The target was a phage XkdN-like protein.

Target sequence: MSLINKFLEITEKPRFEVVEVEKLGKIGLRLLTIETRDEWLEAQKNDPKTAFPILMKNTVCDPDSGELVLQELETEQLRKLPAMVEKDLFSKICKANGIKTQVEAKQEEELKNSEAGQN

Starting nanobody, numbered sequentially along the chain: EVQLLESGGGLVQPGGSLRLSCAASGFRFLLFSMSWVRQAPGKGPEWVSGISAIDDSTYYADSVKGRFTISRDNSKNTLYLQMNSLRAEDTAVYYCAREDPLNPDGEFDYRGQGTLVTVSS

Predicted starting complex, target first:
Amino acid sequence: MSLINKFLEITEKPRFEVVEVEKLGKIGLRLLTIETRDEWLEAQKNDPKTAFPILMKNTVCDPDSGELVLQELETEQLRKLPAMVEKDLFSKICKANGIKTQVEAKQEEELKNSEAGQN
Amino acid sequence: EVQLLESGGGLVQPGGSLRLSCAASGFRFLLFSMSWVRQAPGKGPEWVSGISAIDDSTYYADSVKGRFTISRDNSKNTLYLQMNSLRAEDTAVYYCAREDPLNPDGEFDYRGQGTLVTVSS
């Protein structure tokens, strides 16, 4: 398979994982693209209360078809999600996308320094 | 607007204990990884400990591992650092810091005014 065909395959078909989320049951989570990640980042800077709703709209999908299911809901409606469900969903979105936190990066740096063995 | 307010610092003898608190406001605290960073007089900032928003895993610098415990209470929007077996080299201003969840290699985007911990006889 040529490189351009590999690129088109990744960019044209939505990829998603199936997860279990408290109170929501089995759902699909579409992987973020450069476009949808940038949308989320921009919202965090400009209008933070819309950031998580945007993330949900771009990721939460039918676990069988992968079709996005929250697109028609308004931010006000999505913000009624219980906080514990918000946290669980956020955690699983991050894990599905391989998002590493600064605290993990700091710990890895500390481990490398310790393995070097000398101050 | 984001606010972080540290408290609980003070003067303590070597071997003693202190518990630091950081009151957070102006953001969805539960969705952000948080860290403690300290700065000793005449030194640069040193990362001390962190707690992940993703899975609540805790992480520690080697210099404090086994002695310090980070925790958070999301219902009170408060981050804690329990410091036991304190040593003179732990003397520093301690800062609560918030990370950007999509920028793991970047700088912390906010930190508080700090609270002074002095470990001296």
């Amino acid at each position: 398979m040529s490189l351009i065909n590999k690129f088109l395959e990744i960019t044209e078909k939505p990829r998603f994982e199936v997860v279990e989320v408290e109170k929501l049951g089995k759902i699909g989570l579409r992987l973020l693209t450069i476009e949808t990640r940038d949308e989320w980042l921009e919202a965090q800077k400009n209008d933070p209360k819309t950031a998580f709703p945007i993330l949900m709209k771009n990721t939460v999908c039918d676990p069988d078809s992968g079709e996005l299911v929250l697109q028609e809901l308004e931010t006000e409606q999505l913000r009624k999600l219980p906080a514990m469900v918000e946290k669980d969903l956020f955690s699983k979105i991050c894990k599905a996308n391989g998002i590493k936190t600064q605290v993990e990066a700091k710990q890895e740096e500390e481990l490398k320094n310790s393995e070097a063995g000398q101050n | 607007e984001v606010q972080l307010l540290e408290s609980g610092g003070g003067l303590v003898q070597p071997g003693g204990s202190l518990r630091l608190s950081c009151a957070a406001s102006g953001f969805r605290f539960l969705l952000f990884s948080m860290s403690w960073v300290r700065q000793a007089p005449g030194k640069g900032p040193e990362w001390v400990s962190g707690i992940s928003a993703i899975d609540d895993s805790t992480y520690y610098a080697d210099s404090v591992k086994g002695r310090f415990t980070i925790s958070r209470d999301n219902s009170k929007n408060t981050l804690y650092l329990q410091m036991n077996s304190l040593r003179a080299e732990d003397t520093a201003v301690y800062y609560c810091a918030r990370e950007d969840p999509l920028n793991p290699d970047g700088e912390f985007d906010y930190r508080g005014q700090g609270t002074l911990v002095t470990v001296s006889s």

Every structure and binding effect here was predicted by computer, and none was measured in a laboratory.

## Step 1: Pro104

We begin in the binder's CDR3, where serine in place of Pro104 left computed binding about the same. The proline had rested against target Thr101, while serine only grazed target Gln102. Elsewhere, binder Asn103 lost a backbone hydrogen bond, and binder Ile54 and Leu102 gained packing. These shifts may have offset one another. The starting design remained the parent, the best design so far, on which the next replacement was made.

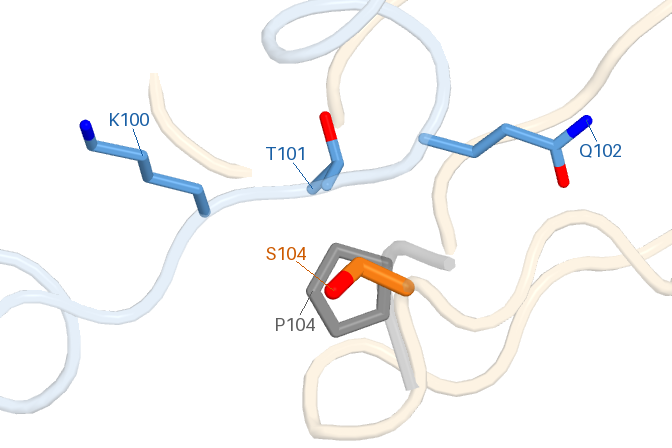
Serine (orange) in place of Pro104 (gray), with target Lys100, Thr101 and Gln102 (blue). Only one of the repeated predictions is pictured each time, with dashes for its possible hydrogen bonds; only those that persist from model to model count as bonds in the text.

## Step 2: Tyr59

With asparagine in place of Tyr59, in CDR2, computed binding went down, and the parent stayed. The tyrosine had lain across target Val103, Glu104 and Gln107. A short amide probably could not cover that stretch of helix as a broad ring did, although the variant's pose was too uncertain to tell.

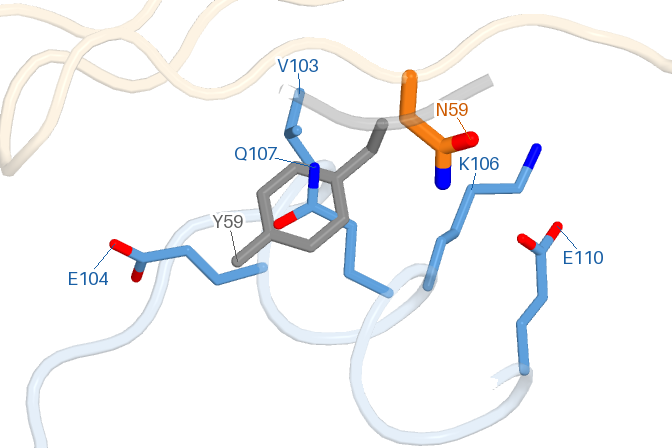
Asparagine in place of Tyr59, with target Val103, Glu104 and Gln107.

## Step 3: Arg28

Glycine in place of Arg28, in CDR1, was expected to give a weaker binder and was dropped. The arginine had formed a salt bridge with target Glu86. No reliable pose emerged for the variant, but glycine has no side chain to pair with a carboxylate, so losing that bridge was a plausible cause.

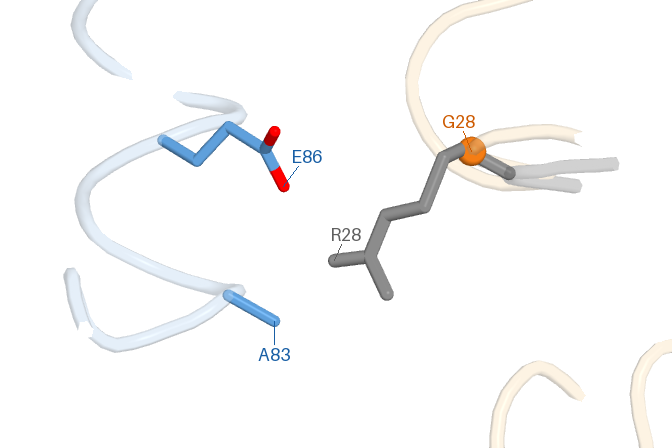
Glycine in place of Arg28, with target Ala83 and Glu86.

## Step 4: Glu107

Computed binding hardly moved with threonine in place of Glu107, so the parent was kept. Both versions of this CDR3 residue made a backbone hydrogen bond to target Gln102. A bond through the main chain can survive a change of side chain, which may explain the tolerance.

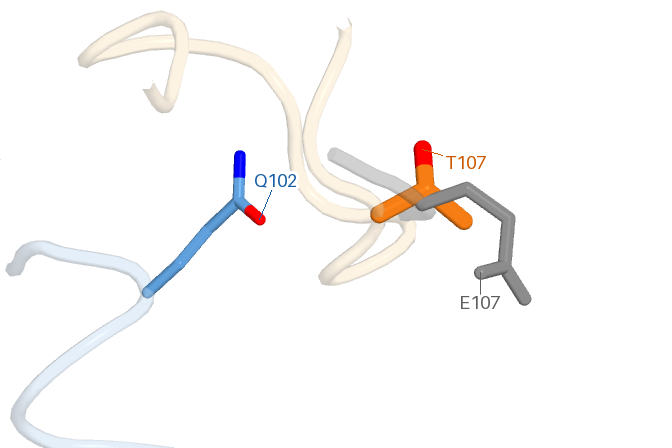
Threonine in place of Glu107, with target Gln102.

## Step 5: Asp100

Asparagine in place of Asp100, also in CDR3, sent computed binding up, and this design became the parent. The aspartate had made a backbone hydrogen bond to target Gln102, whereas asparagine only brushed target Trp40, Leu41 and Gln44. Binder Asn103 and Glu107 also lost their backbone bonds to that same Gln102.

In exchange, binder Pro101 settled against target Phe90 and Thr101, and binder Ile54 against target Ile99. Removing the negative charge may have let the loop sit better on this largely nonpolar surface.

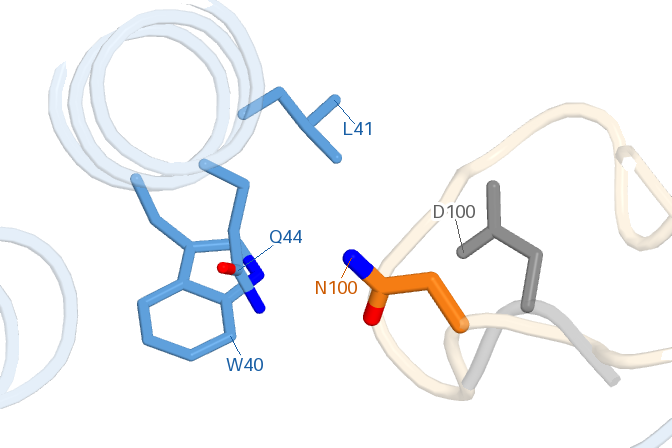
Asparagine in place of Asp100, with target Trp40, Leu41 and Gln44.

## Step 6: Leu102

The design with phenylalanine in place of Leu102 was expected to be a weaker binder, so leucine stayed. It had reached from CDR3 into a hydrophobic cluster of target Leu32, Trp40, Leu55, Phe90, Cys94 and Ile99. Phenylalanine kept only Trp40 and Ile99 of these, and met target Arg37 and Leu41 instead. The larger, flat ring apparently could not nestle where the branched chain had.

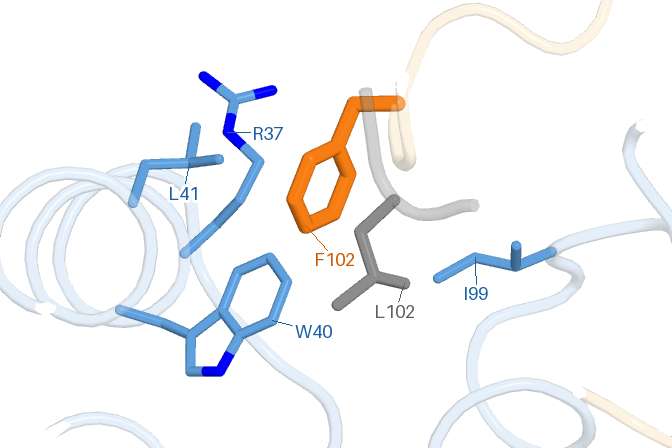
Phenylalanine in place of Leu102, with the old binder laid onto the new pose beside target Arg37, Trp40, Leu41 and Ile99.

## Step 7: Leu30

Arginine in place of Leu30 drove computed binding far down and was discarded. This CDR1 leucine had leaned on target Lys87 and made a backbone hydrogen bond to it. A positive charge beside that lysine may have been repelled, though there was no dependable pose to confirm it.

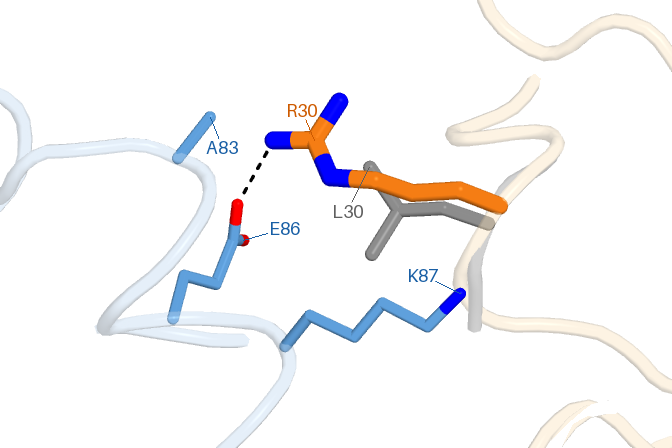
Arginine in place of Leu30, with target Ala83, Glu86 and Lys87.

## Step 8: Asn100

Phenylalanine in place of Asn100 made little difference to computed binding, and the parent kept asparagine. Where the amide had only skimmed the target, the ring lay against target Lys45. Binder Leu102 meanwhile traded target Leu32 and Leu55 for Arg37 and Leu41. Two very different neutral residues thus did about equally well, suggesting that shedding aspartate's charge had mattered more than any particular shape.

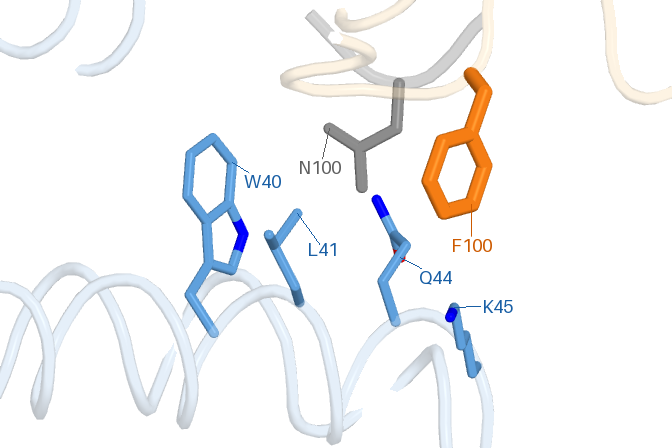
Phenylalanine in place of Asn100, with target Trp40, Leu41, Gln44 and Lys45.

## Step 9: Ser33

With methionine in place of Ser33, in CDR1, the design was expected to be a much weaker binder and was set aside. The serine had sat just within reach of target Thr101 and Val103. The variant could not be placed with confidence, but a long side chain may simply have had no room there.

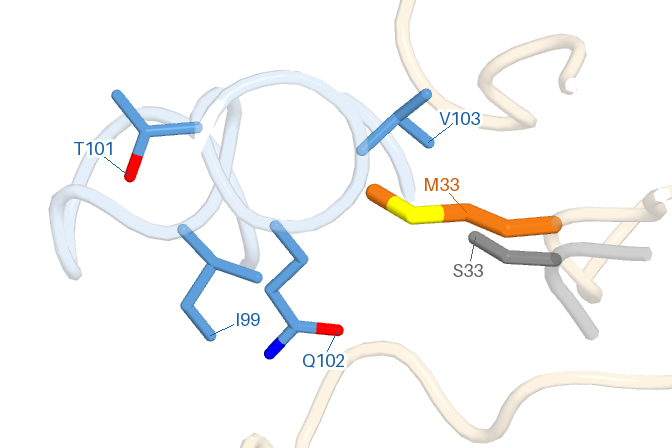
Methionine in place of Ser33, with target Ile99, Thr101, Gln102 and Val103.

## Step 10: Gly106

Proline in place of Gly106, in CDR3, left computed binding roughly level and was not adopted. Glycine's backbone hydrogen bond to target Gln102 gave way to packing against the same residue. Proline has no backbone NH to donate, and contact from its ring perhaps made up for the lost bond.

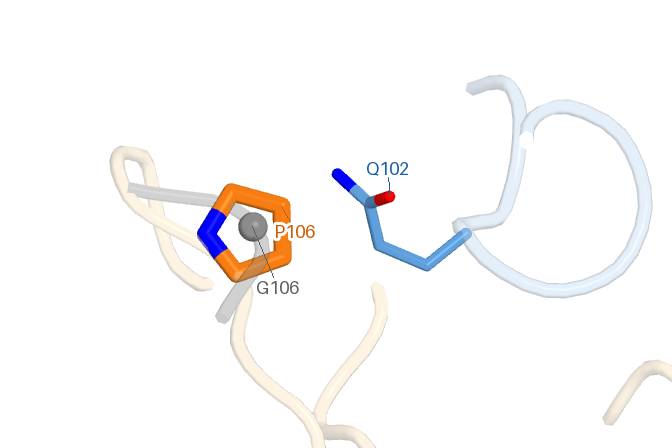
Proline in place of Gly106, with target Gln102.

## Step 11: Ser33

Threonine in place of Ser33 gave a design expected to bind about as well as the parent, which was retained. Serine's light touch on target Val103 became real packing, while binder Phe108 lost its contact with target Gln102. The site seemed to have room for an extra methyl group, though not for methionine's length.

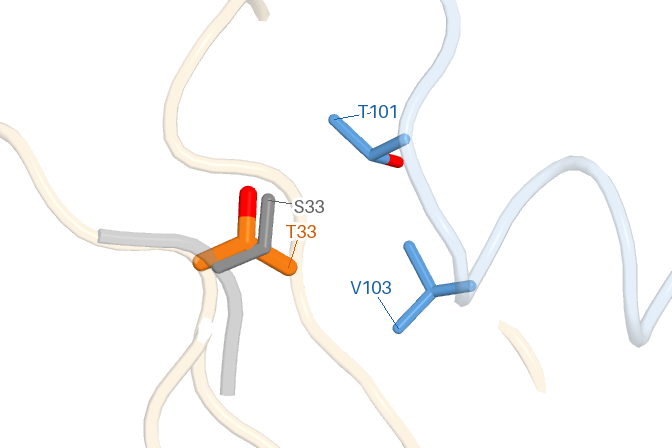
Threonine in place of Ser33, with target Thr101 and Val103.

## Step 12: Leu31

Computed binding went up with histidine in place of Leu31, making this the new parent. The CDR1 leucine had pressed against target Phe52, Glu86 and Phe90. Histidine kept both aromatic neighbours and formed a hydrogen bond to the glutamate. A compact polar ring probably suited this mixed patch better than a plain hydrocarbon. The gain came even though binder Leu30 and Ala53 lost their backbone bonds to target Lys87.

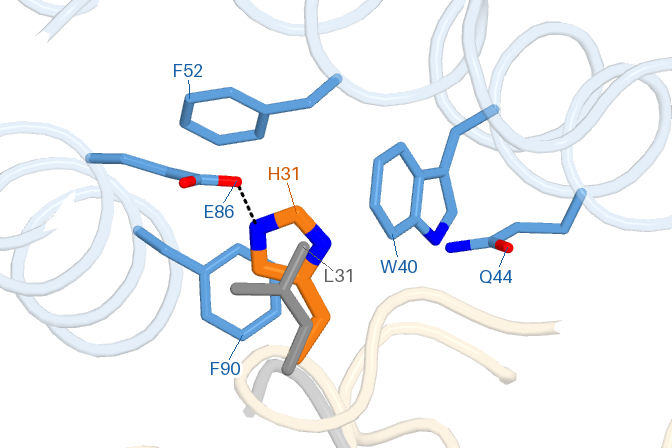
Histidine in place of Leu31, with target Phe52, Glu86 and Phe90.

## Step 13: Gly26

Tryptophan in place of Gly26 was expected to make a weaker binder and went no further. Either residue made only glancing contact with target Pro48, so the contacts did not explain the loss. One possibility was that CDR1 needed glycine's backbone freedom.

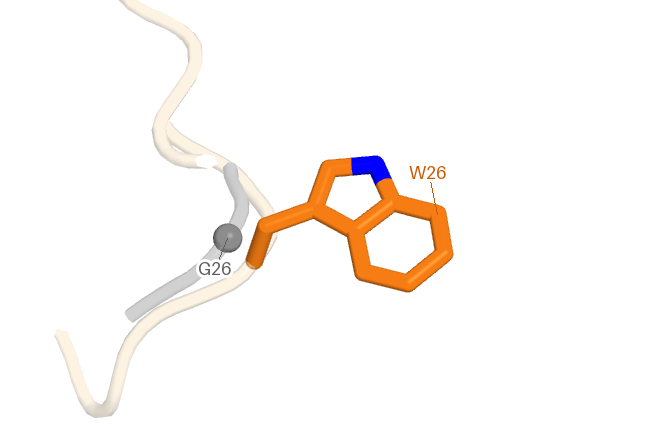
Tryptophan in place of Gly26, with no target residue close enough to be drawn.

## Step 14: Ser52

Computed binding went down sharply with glycine in place of Ser52, and serine was kept. It had scarcely touched target Thr101 and Val103, and the variant had no trustworthy pose, so direct contacts offered little explanation. The serine may have helped hold CDR2 in shape.

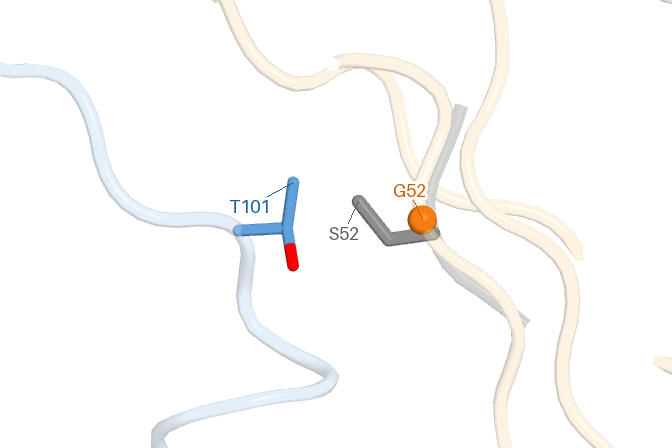
Glycine in place of Ser52, with target Thr101.

## Step 15: Gly50

Methionine in place of Gly50, also in CDR2, brought computed binding down, leaving the parent unchanged. Glycine had just reached target Val103, while methionine lay against both it and target Thr101. However, binder Trp47, in the framework, swapped target Lys106 and Glu110 for Val103, and binder Ile54 lost target Thr101. The added bulk seemed to win its contacts at its neighbours' expense.

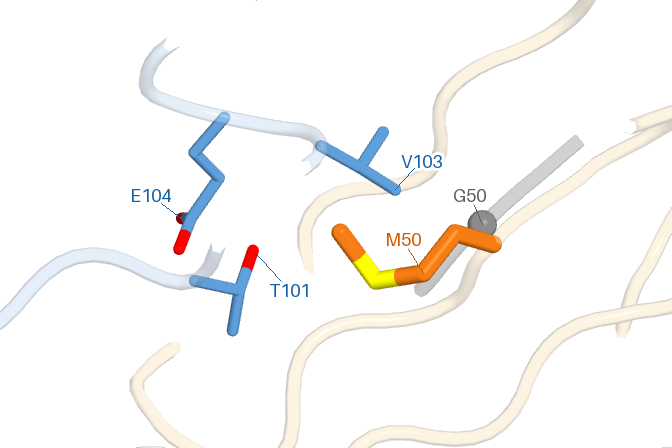
Methionine in place of Gly50, with target Thr101, Val103 and Glu104.

## Step 16: His31

With tyrosine in place of His31, the design was expected to be a weaker binder, so histidine stayed. Tyrosine preserved the packing on target Phe52 and Phe90 and the hydrogen bond to target Glu86, and added target Trp40.

Binder Ala53 regained its backbone bond to target Lys87, but other shifts looked less helpful. Binder Arg28 came near the like charge of target Arg79, binder Glu99 lost a hydrogen bond to the backbone of target Val103, and binder Leu102 lost target Leu55. The larger ring may have nudged the wider interface out of position.

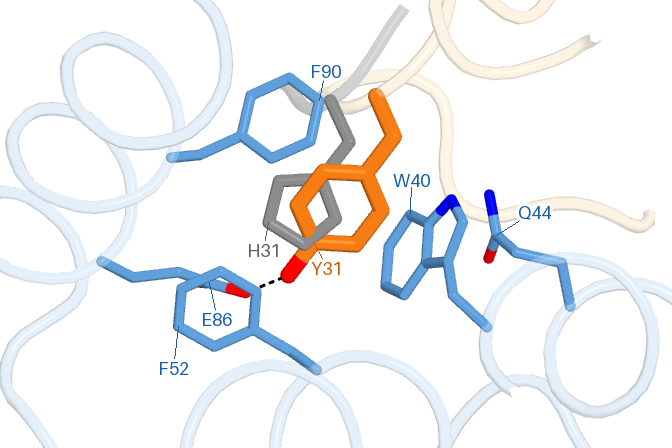
Tyrosine in place of His31, with target Trp40, Phe52, Glu86 and Phe90.

## Step 17: Ile54

Leucine in place of Ile54 sent computed binding steeply down and was rejected. From CDR2, isoleucine had fitted against target Cys94, Lys95, Ile99 and Thr101. Leucine kept the backbone hydrogen bond to target Ser91 but lost target Lys95 and Ile99, while binder Glu99 no longer packed against target Thr101. Since the two side chains are isomers, the fit probably depended on where the chain branched.

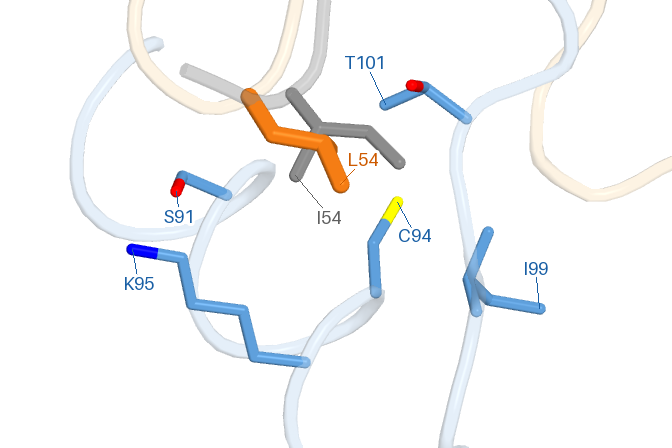
Leucine in place of Ile54, with target Ser91, Cys94, Lys95, Ile99 and Thr101.

## Step 18: Pro101

The design with valine in place of Pro101, in CDR3, was expected to be a stronger binder and was carried forward. In the parent, proline had packed only against target Phe90, while valine also reached target Ile99 and Thr101. Its branched side chain may have covered this patch well enough to outweigh the losses: binder Leu102 left target Leu32 and Cys94, and binder Glu99 lost its bond to the backbone of target Val103.

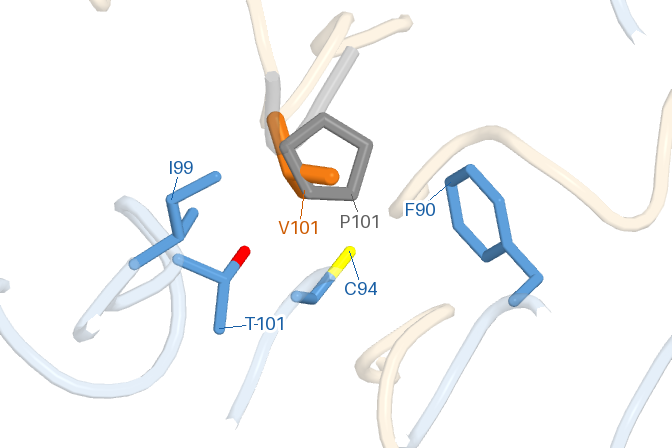
Valine in place of Pro101, with target Phe90, Cys94, Ile99 and Thr101.

## What the predictions favored

The best design carried histidine in place of Leu31, asparagine in place of Asp100 and valine in place of Pro101. It was expected to be a much stronger binder than the start, and its interface was predicted with moderate confidence.

Final sequence: EVQLLESGGGLVQPGGSLRLSCAASGFRFLHFSMSWVRQAPGKGPEWVSGISAIDDSTYYADSVKGRFTISRDNSKNTLYLQMNSLRAEDTAVYYCARENVLNPDGEFDYRGQGTLVTVSS

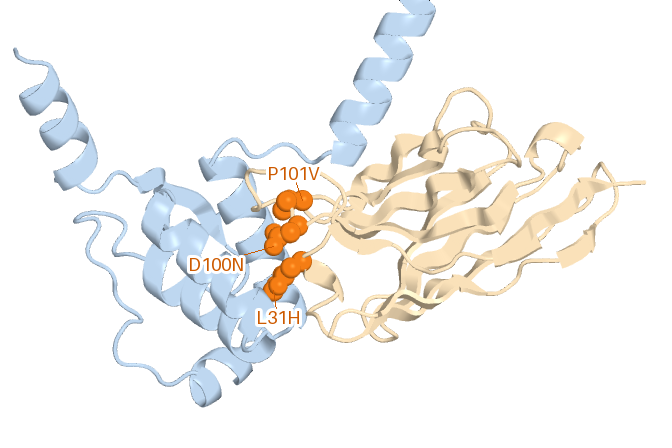
The whole final complex, with the target pale blue, the binder pale orange and the side chains that differ from the start as orange spheres.

So what did this target want? At the centre, the predictions favored branched aliphatic side chains of particular shapes. Binder Ile54, Val101 and Leu102 gathered around target Ile99 and between them reached target Trp40, Leu55, Phe90 and Cys94. Beside them, binder position 100 did better neutral than as aspartate.

Around that centre, they favored a compact hydrogen-bonding ring at binder position 31 and a positive charge at 28, both facing target Glu86, and a broad aromatic side chain at 59, across target Val103, Glu104 and Gln107. Binder Asp56 paired with target Lys87, binder Glu99 bonded to target Thr101 and Gln102, and binder Trp47 and Phe108 met target Lys106, but those positions were never varied.

The predictions argued against bulk at binder positions 26, 33 and 50, arginine at 30, glycine at 52, and even the modest-looking choices of tyrosine at 31, leucine at 54 and phenylalanine at 102. Binder positions 104, 106 and 107 tolerated what was tried. Extra contacts alone did not ensure better computed binding, so each replacement had to be judged together with what it did to its neighbours.